Engineer: A phenylalanine on a helix sits at the heart of this site, on a response regulator transcription factor from Eggerthellaceae.

The target is: MKYGWGTVLPGEGGLEAGDLAGIVRFVATERAVTQRETEVMLLLAQGKTRRAICEELTVSPDTVKTHVRAIYRKLDVHSQQELIDRIVAEREHLVDDGDDIALG

The starting minibinder is: SLRRLLRQLESFLRRLQRAKRRGDEDAFMRALNELMRVVRRNRREYPAVRKGLSIFEELVEMGIPPGNTIIWLKALIRVVRMVIREMEQ

The predicted pose of the binder on its target:
Amino acid sequence: MKYGWGTVLPGEGGLEAGDLAGIVRFVATERAVTQRETEVMLLLAQGKTRRAICEELTVSPDTVKTHVRAIYRKLDVHSQQELIDRIVAEREHLVDDGDDIALG
Amino acid sequence: SLRRLLRQLESFLRRLQRAKRRGDEDAFMRALNELMRVVRRNRREYPAVRKGLSIFEELVEMGIPPGNTIIWLKALIRVVRMVIREMEQ
């Protein structure tokens, strides 16, 4: 895809990187996640480790820890897997909304 | 009003979906251009939905494929519905 060359979410399949970025940004907006936190949230949703996040964003481990805590609190999730599950569920609702199956 | 905005967004969604199903690129682009004027106007007027409208505008301007534009409009509609529910609470 010309807008998404990211990885598919581990073990879930089906999310293209372009779709993932948009879904994360809209969910972040709904939960008052800041712009900097959203950058970390996107990488978490891709399944990146905290070390990989430090490298990609050129930030300290302490900075990543702070952002991860804030993200988990704002989304009321307790793990990276819960975050990923939440984002996948949000995308599925948007795709499922009327184009795949006619109601009734 | 925000309910008027919601009705406009839902109407644009149906127009974009129809144009996509028909492969009518000109109709799709006309509807999208009209939608973007509505988005920009309401971003200025309604702080409560400004962030959602801005994200939608940024995604469209980044050149995201037409199919993804429809997904983003659905996501924007959900944000607007949420804001309306919170204000009526």

Analyst: That is target F26, which meets the binder's third and fourth helices. Every structure and binding outcome here is computed rather than measured.

Engineer: Which way does predicted affinity move with the binder replacements L76Y+R78Q?

Analyst: Sharply downward. On binder helix 4, L76 rests against target F26, while R78 pairs with target E90 and touches L94. The variant has no reliable placement. Crowding by tyrosine or loss of the salt bridge could be responsible.

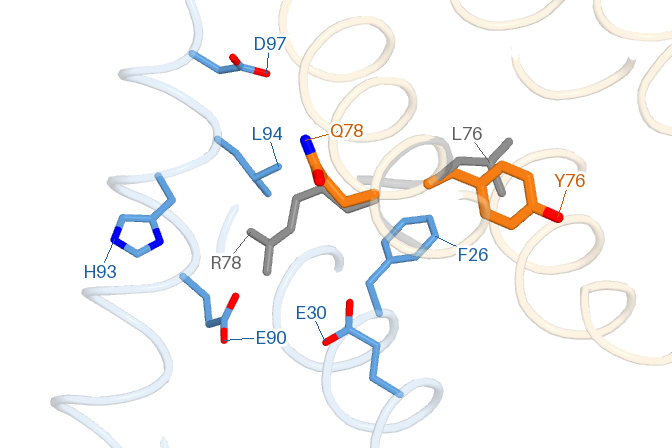
L76Y+R78Q laid onto the earlier pose near target F26, E90 and L94, with old side chains gray, new ones orange and target residues blue. These views use one predicted model apiece and draw its polar contacts as dashes; a bond that most other predictions lack is treated as absent in the text.

Engineer: Does predicted binding rise after P65M+A75I?

Analyst: No, it falls steeply. Binder P65 is a loop residue without a steady target contact, while A75 lies against target F26. No convincing complex forms. Isoleucine may be too bulky there, or the loop may need proline's rigidity.

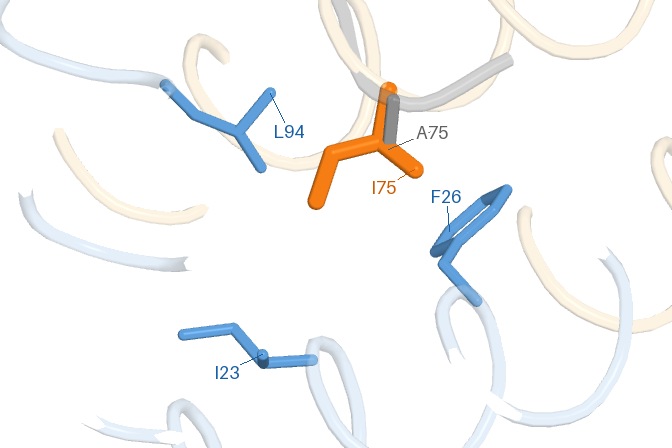
A75I beside target I23, F26 and L94.

Engineer: Is it true that P65G+K74R would impair recognition?

Analyst: True, the predicted loss is large. Binder K74 hydrogen-bonds to the backbone of target L94 and forms a salt bridge with D99. The variant's position is uncertain. Arginine keeps the charge but alters the geometry, and glycine may loosen the loop.

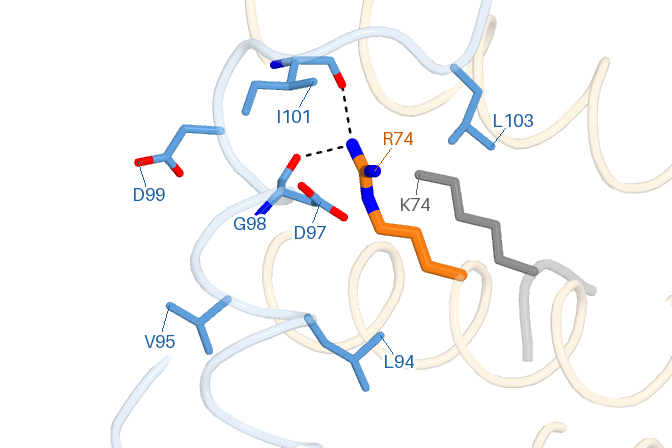
K74R near target L94, V95 and D99.

Engineer: Is modelled binding preserved, improved or reduced following L59F+A75V?

Analyst: Greatly reduced. L59, on binder helix 3, touches target G22 and F26, and binder A75 also meets F26. Both replacements add bulk near that ring, which may explain why no clear binding mode remains.

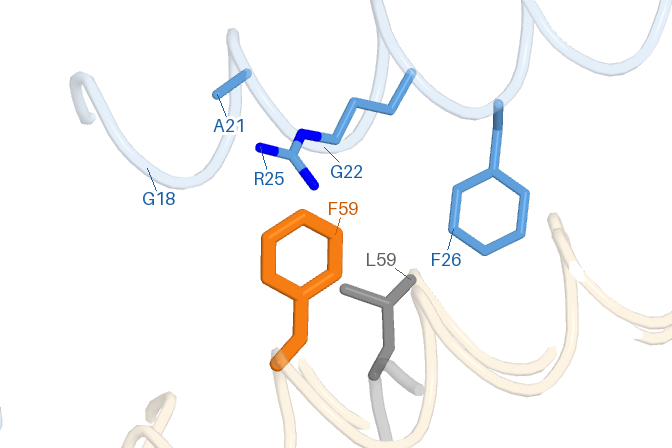
L59F with target G22, R25 and F26.

Engineer: Where does L59H alone take predicted affinity?

Analyst: Far downward. Leucine offers target G22 and F26 a nonpolar surface, and with histidine the binder has no dependable placement. A polar ring seems a poor substitute in these surroundings.

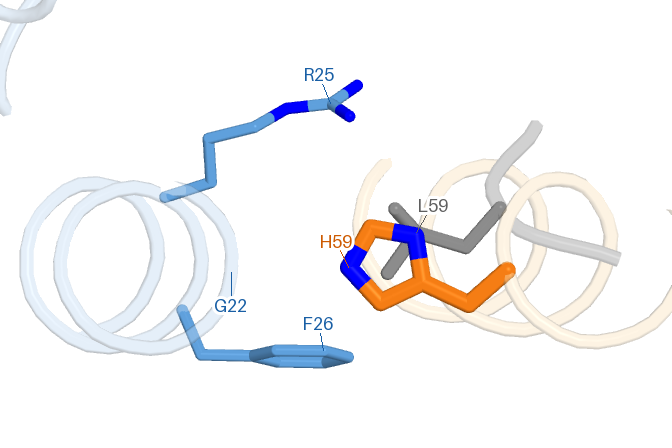
L59H beside target G22, R25 and F26.

Engineer: Does modelled binding rise with G52F?

Analyst: No, it drops heavily. G52, on binder helix 3, only grazes target F26, and the variant fails to dock convincingly. Glycine probably leaves clearance that a ring would fill.

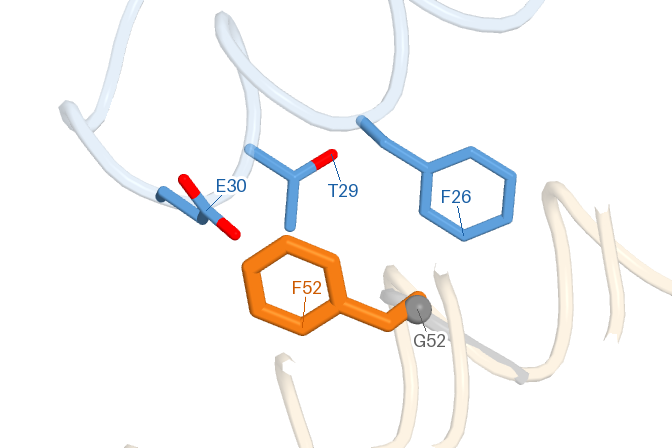
G52F laid onto the earlier pose near target F26, T29 and E30.

Engineer: True or false: W72L would impair recognition.

Analyst: False; predicted recognition improves. W72, on binder helix 4, spans target D19, G22, I23 and F26, whereas leucine keeps only G22 and F26. Binder F28 gains target W5 and binder N68 gains target D19, though binder L59 loses F26. The smaller side chain may let the binder seat better. This becomes the incumbent, the design that carries forward.

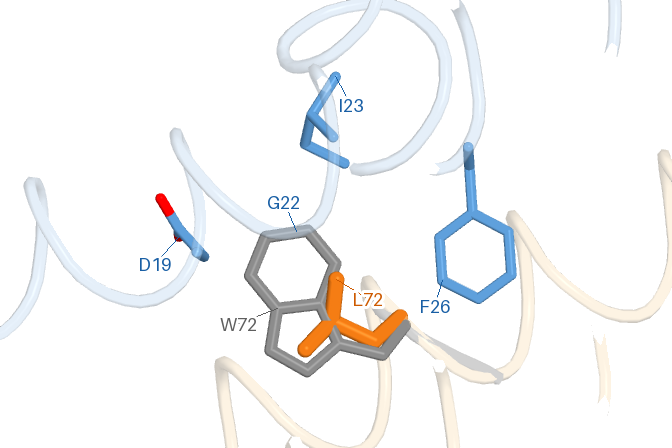
W72L near target D19, G22, I23 and F26, with the old binder laid onto the new pose.

Engineer: Does Y46R+N68T preserve, improve or reduce predicted binding?

Analyst: It improves it, and both replacements join the incumbent. Binder loop position 46 has no steady target contact either way. On helix 4, T68 still meets target D19 but lacks asparagine's hydrogen bond to the target L15 backbone. The pose shifts, and binder L59 loosens from target G22. These contacts don't explain the gain.

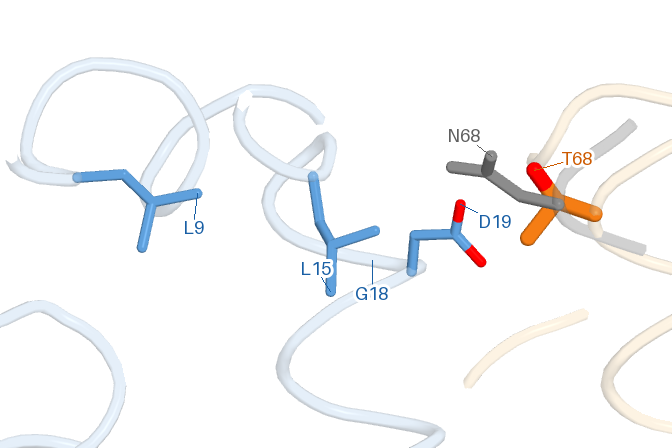
N68T with target L15, G18 and D19.

Engineer: In which direction does G52Y move expected affinity?

Analyst: Steeply downward. Binder G52 still just brushes target F26, and tyrosine, like phenylalanine, leaves the docking unresolved. Both results suggest there is no room for an aromatic ring.

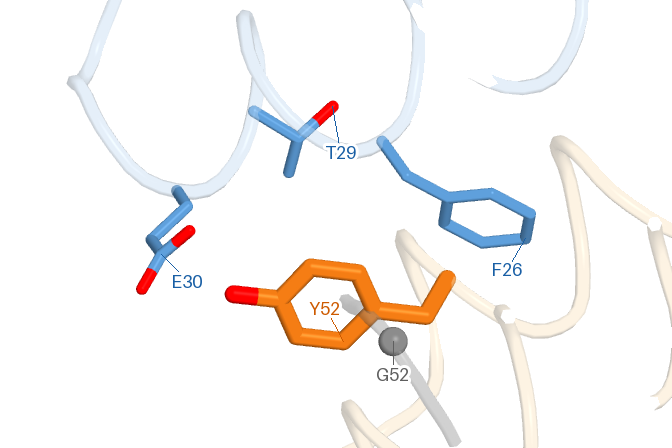
G52Y beside target F26, T29 and E30.

Engineer: Is binding predicted to rise after F56V+L72S?

Analyst: No, it falls. Position 56, on binder helix 3, skims target F26 before and after. Serine at 72 gives up leucine's packing against target G22 and hardly reaches F26. The binder shifts, bringing its P66 against target G4. Lost nonpolar cover is a plausible cause, though F56V may contribute.

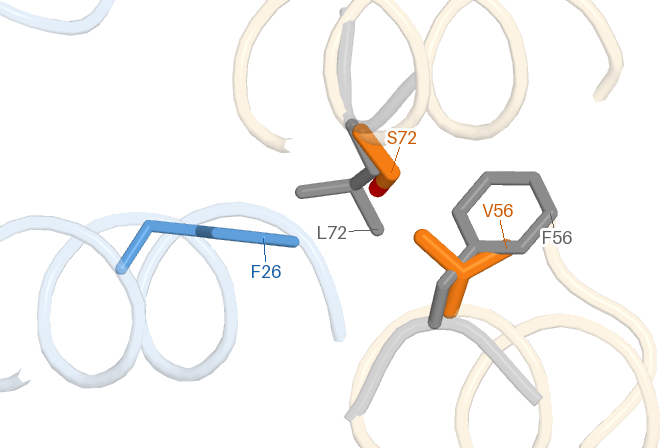
F56V+L72S around target F26, with the old binder laid onto the new pose.

Engineer: Would A75R impair recognition?

Analyst: Yes, severely, by prediction. Binder A75 now nestles against target F26 and L94, and the variant yields no credible complex. A long, charged side chain probably cannot fit that tight, greasy space.

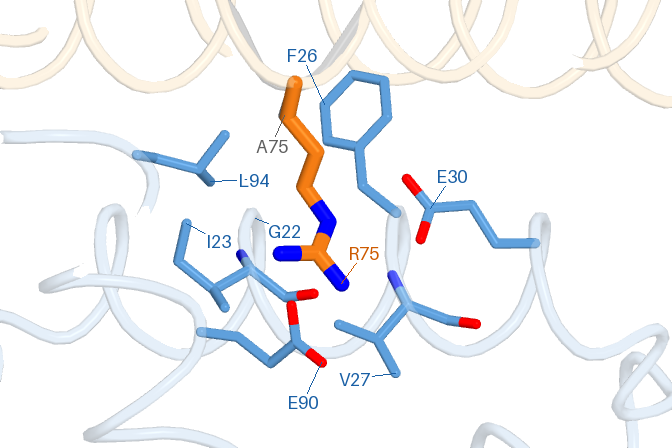
A75R laid onto the earlier pose among target I23, F26, E90 and L94.

Engineer: Is computed binding preserved, improved or reduced with I55A+F56M?

Analyst: Much reduced. Binder I55 lies across target R25 and F26, while F56 makes only glancing contact. The variant finds no settled position. Alanine likely removes useful packing, but this trial doesn't separate the two replacements.

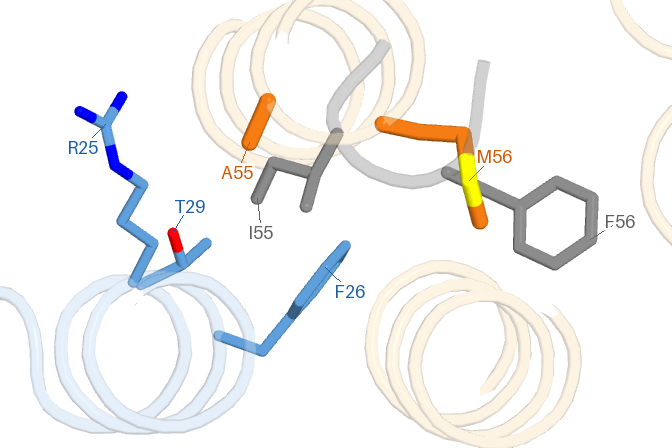
I55A+F56M near target R25, F26 and T29.

Engineer: Which way does predicted affinity go with A48T+I71D?

Analyst: A long way down. A48, on binder helix 3, scarcely reaches target T29, while I71, on helix 4, leans on target L94 and V95. No trustworthy pose emerges. Burying a charge against those nonpolar residues would be costly, although threonine may share the blame.

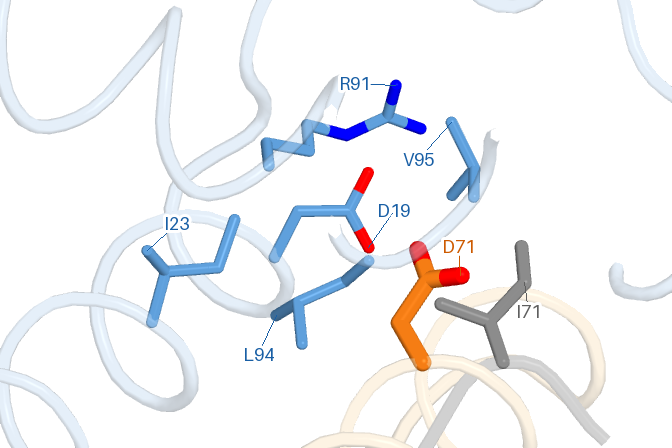
I71D with target I23, L94 and V95.

Engineer: Does M62Q+L72F raise modelled binding?

Analyst: No, it stays about flat, so the incumbent stands. Position 62, on binder helix 3, loses a faint contact with target K2. F72 adds target D19 and I23 to G22 and F26. As the pose shifts, binder K20 gains target W5 and binder T68 loses D19. A wider footprint need not mean a better design.

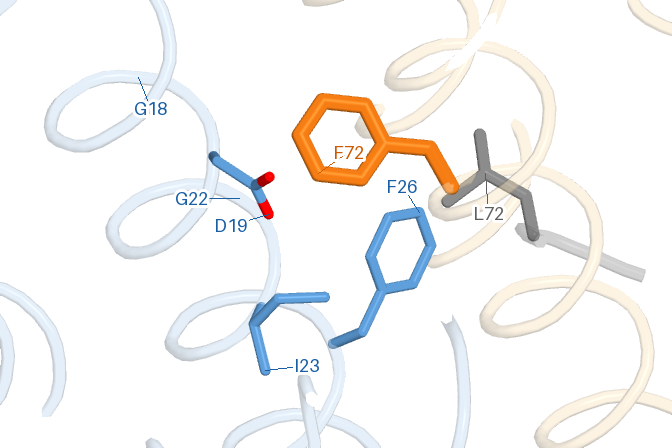
L72F beside target D19, G22, I23 and F26.

Engineer: I71S+V79A would impair recognition: true or false?

Analyst: True, with a large predicted drop. On binder helix 4, I71 covers target L94 and V95, and V79 touches target E30. With both shortened, the binder cannot be placed reliably, perhaps because too much nonpolar surface is gone.

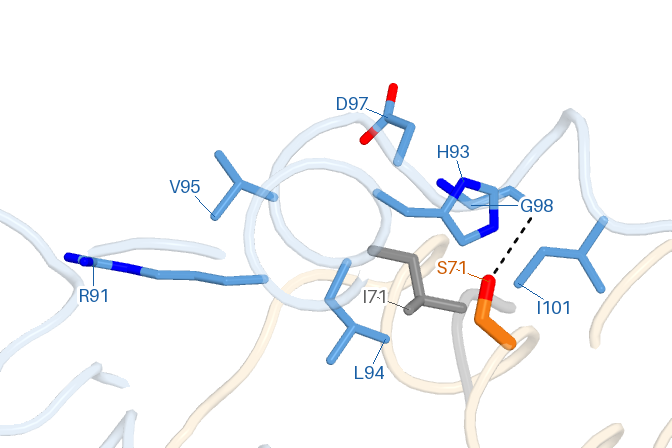
I71S near target L94 and V95.

Engineer: Following L72V+K74R, is predicted binding preserved, improved or reduced?

Analyst: Strongly reduced. Binder V72 keeps target F26 but loses G22, which binder L59 picks up. Binder K74 hydrogen-bonds to the target backbone at L94, V95 and D97; arginine misses V95, though it adds packing against D97. Valine may be too short, or arginine may fit that helix end less well.

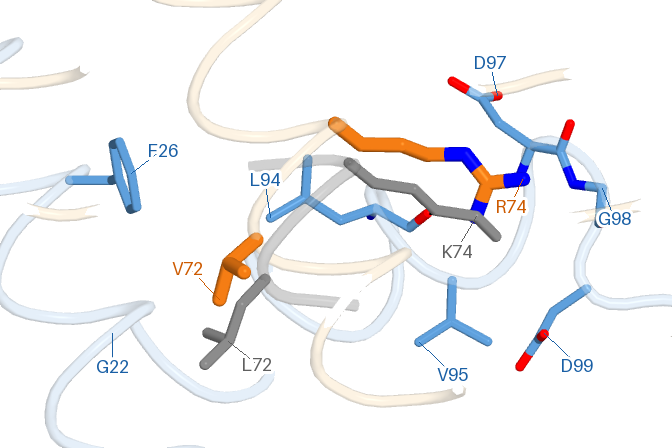
L72V+K74R with target G22, F26, L94, V95 and D97.

Engineer: Where does computed affinity move with K74M+A75F?

Analyst: Downward. Methionine stays against target L94 but cannot make lysine's hydrogen bonds. Binder F75 is accommodated, adding target I23 and E90 to F26 and L94. Binder K20 gains target W5, while binder I71 loses L94. The missing bonds may outweigh the added packing, but neither replacement is isolated.

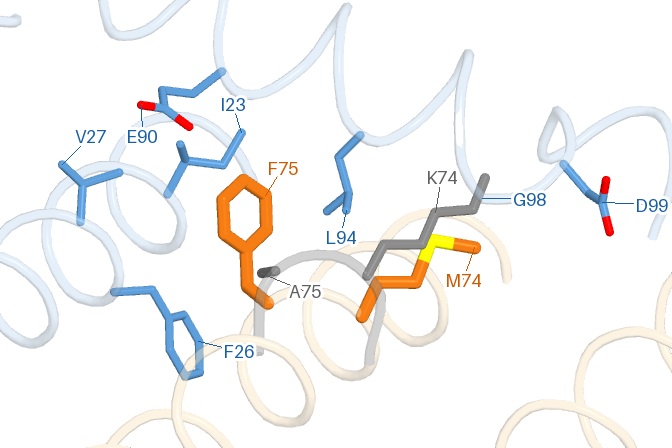
K74M+A75F among target I23, F26, E90 and L94.

Engineer: Does predicted binding rise after E25R+L59H?

Analyst: Yes, it rises, and both enter the incumbent. On binder helix 2, E25 has no steady target contact, but arginine lies against target W5, possibly as a cation against an aromatic ring. Binder L59 only skims the target, whereas H59 meets target A21 and G22 and hydrogen-bonds to target R25. The pose shifts, and binder I71, K74 and V79 gain target I23, G98 and F26, respectively. Since L59H alone fares badly in the starting design, its effect probably depends on the other replacements.

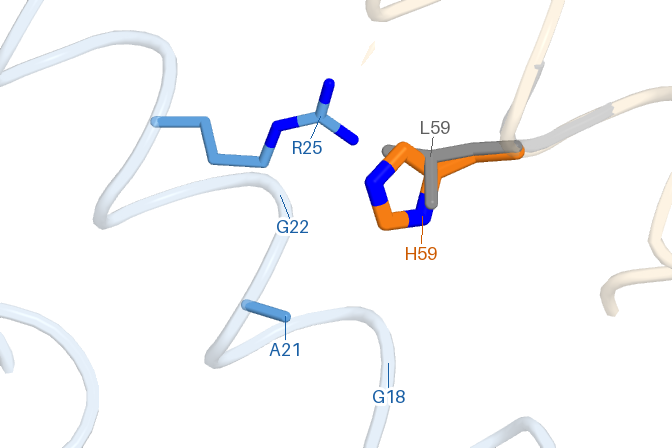
L59H near target A21, G22 and R25, with the old binder laid onto the new pose.

Engineer: Is it true that M29Y would impair recognition?

Analyst: Not true; predicted recognition holds about steady, and the incumbent stays. M29, on binder helix 2, has no lasting target contact, and tyrosine merely brushes target W5. Binder K74 trades packing against target G98 for a hydrogen bond to the D97 backbone. Position 29 appears peripheral.

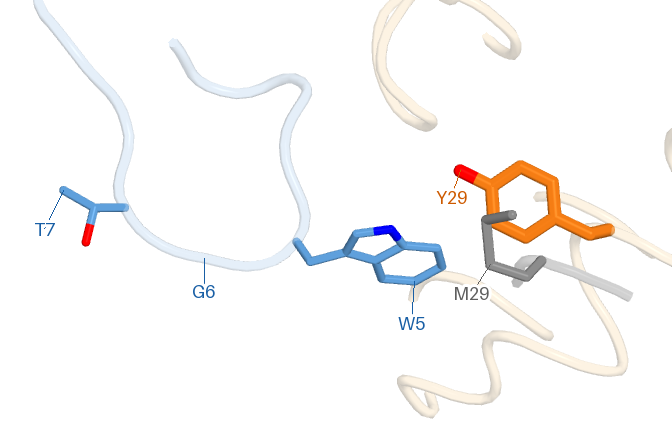
M29Y beside target W5, G6 and T7.

Engineer: Which design ranks highest overall?

Analyst: The one carrying E25R+Y46R+L59H+N68T+L72 in place of W72, with a confidently modelled interface and far better predicted binding than the start.

Its sequence is: SLRRLLRQLESFLRRLQRAKRRGDRDAFMRALNELMRVVRRNRRERPAVRKGLSIFEEHVEMGIPPGTTIILLKALIRVVRMVIREMEQ

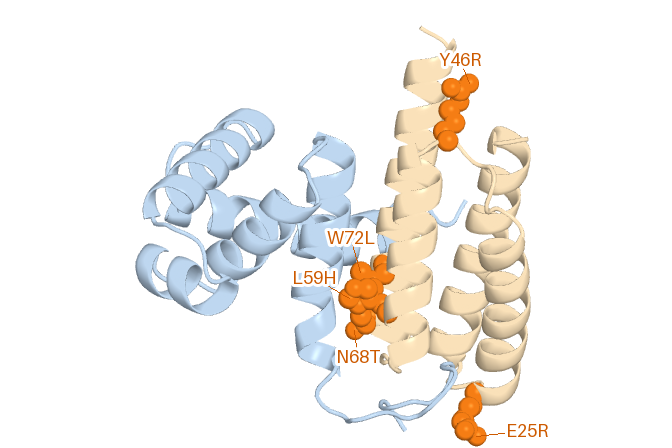
The whole final complex, with the target pale blue, the binder pale orange and side chains that differ from the start as orange spheres.

Engineer: What does this target want from a binder?

Analyst: The predictions favor a snug nonpolar cradle for target F26, built from binder I55, L72, A75, L76 and V79, with G52 leaving room. At 72, leucine beats tryptophan, phenylalanine appears tolerable, and the variants with serine or valine lose ground.

Near target L94 and V95, they favor a hydrophobic residue at binder 71 and a lysine at 74 to bond with the backbone. Around the rim, binder E58 and H59 engage target R25, binder R78 pairs with target E30 and E90, and binder T68 meets target D19. Binder R25, F28 and P66 gather around target W5.

They argue against aromatic rings at binder 52 and arginine at 75, where no variant with a residue larger than alanine comes out ahead. Polar residues at 71, a shortened 55 and the loss of K74 or R78 also look unfavorable, though those warnings rest on paired replacements.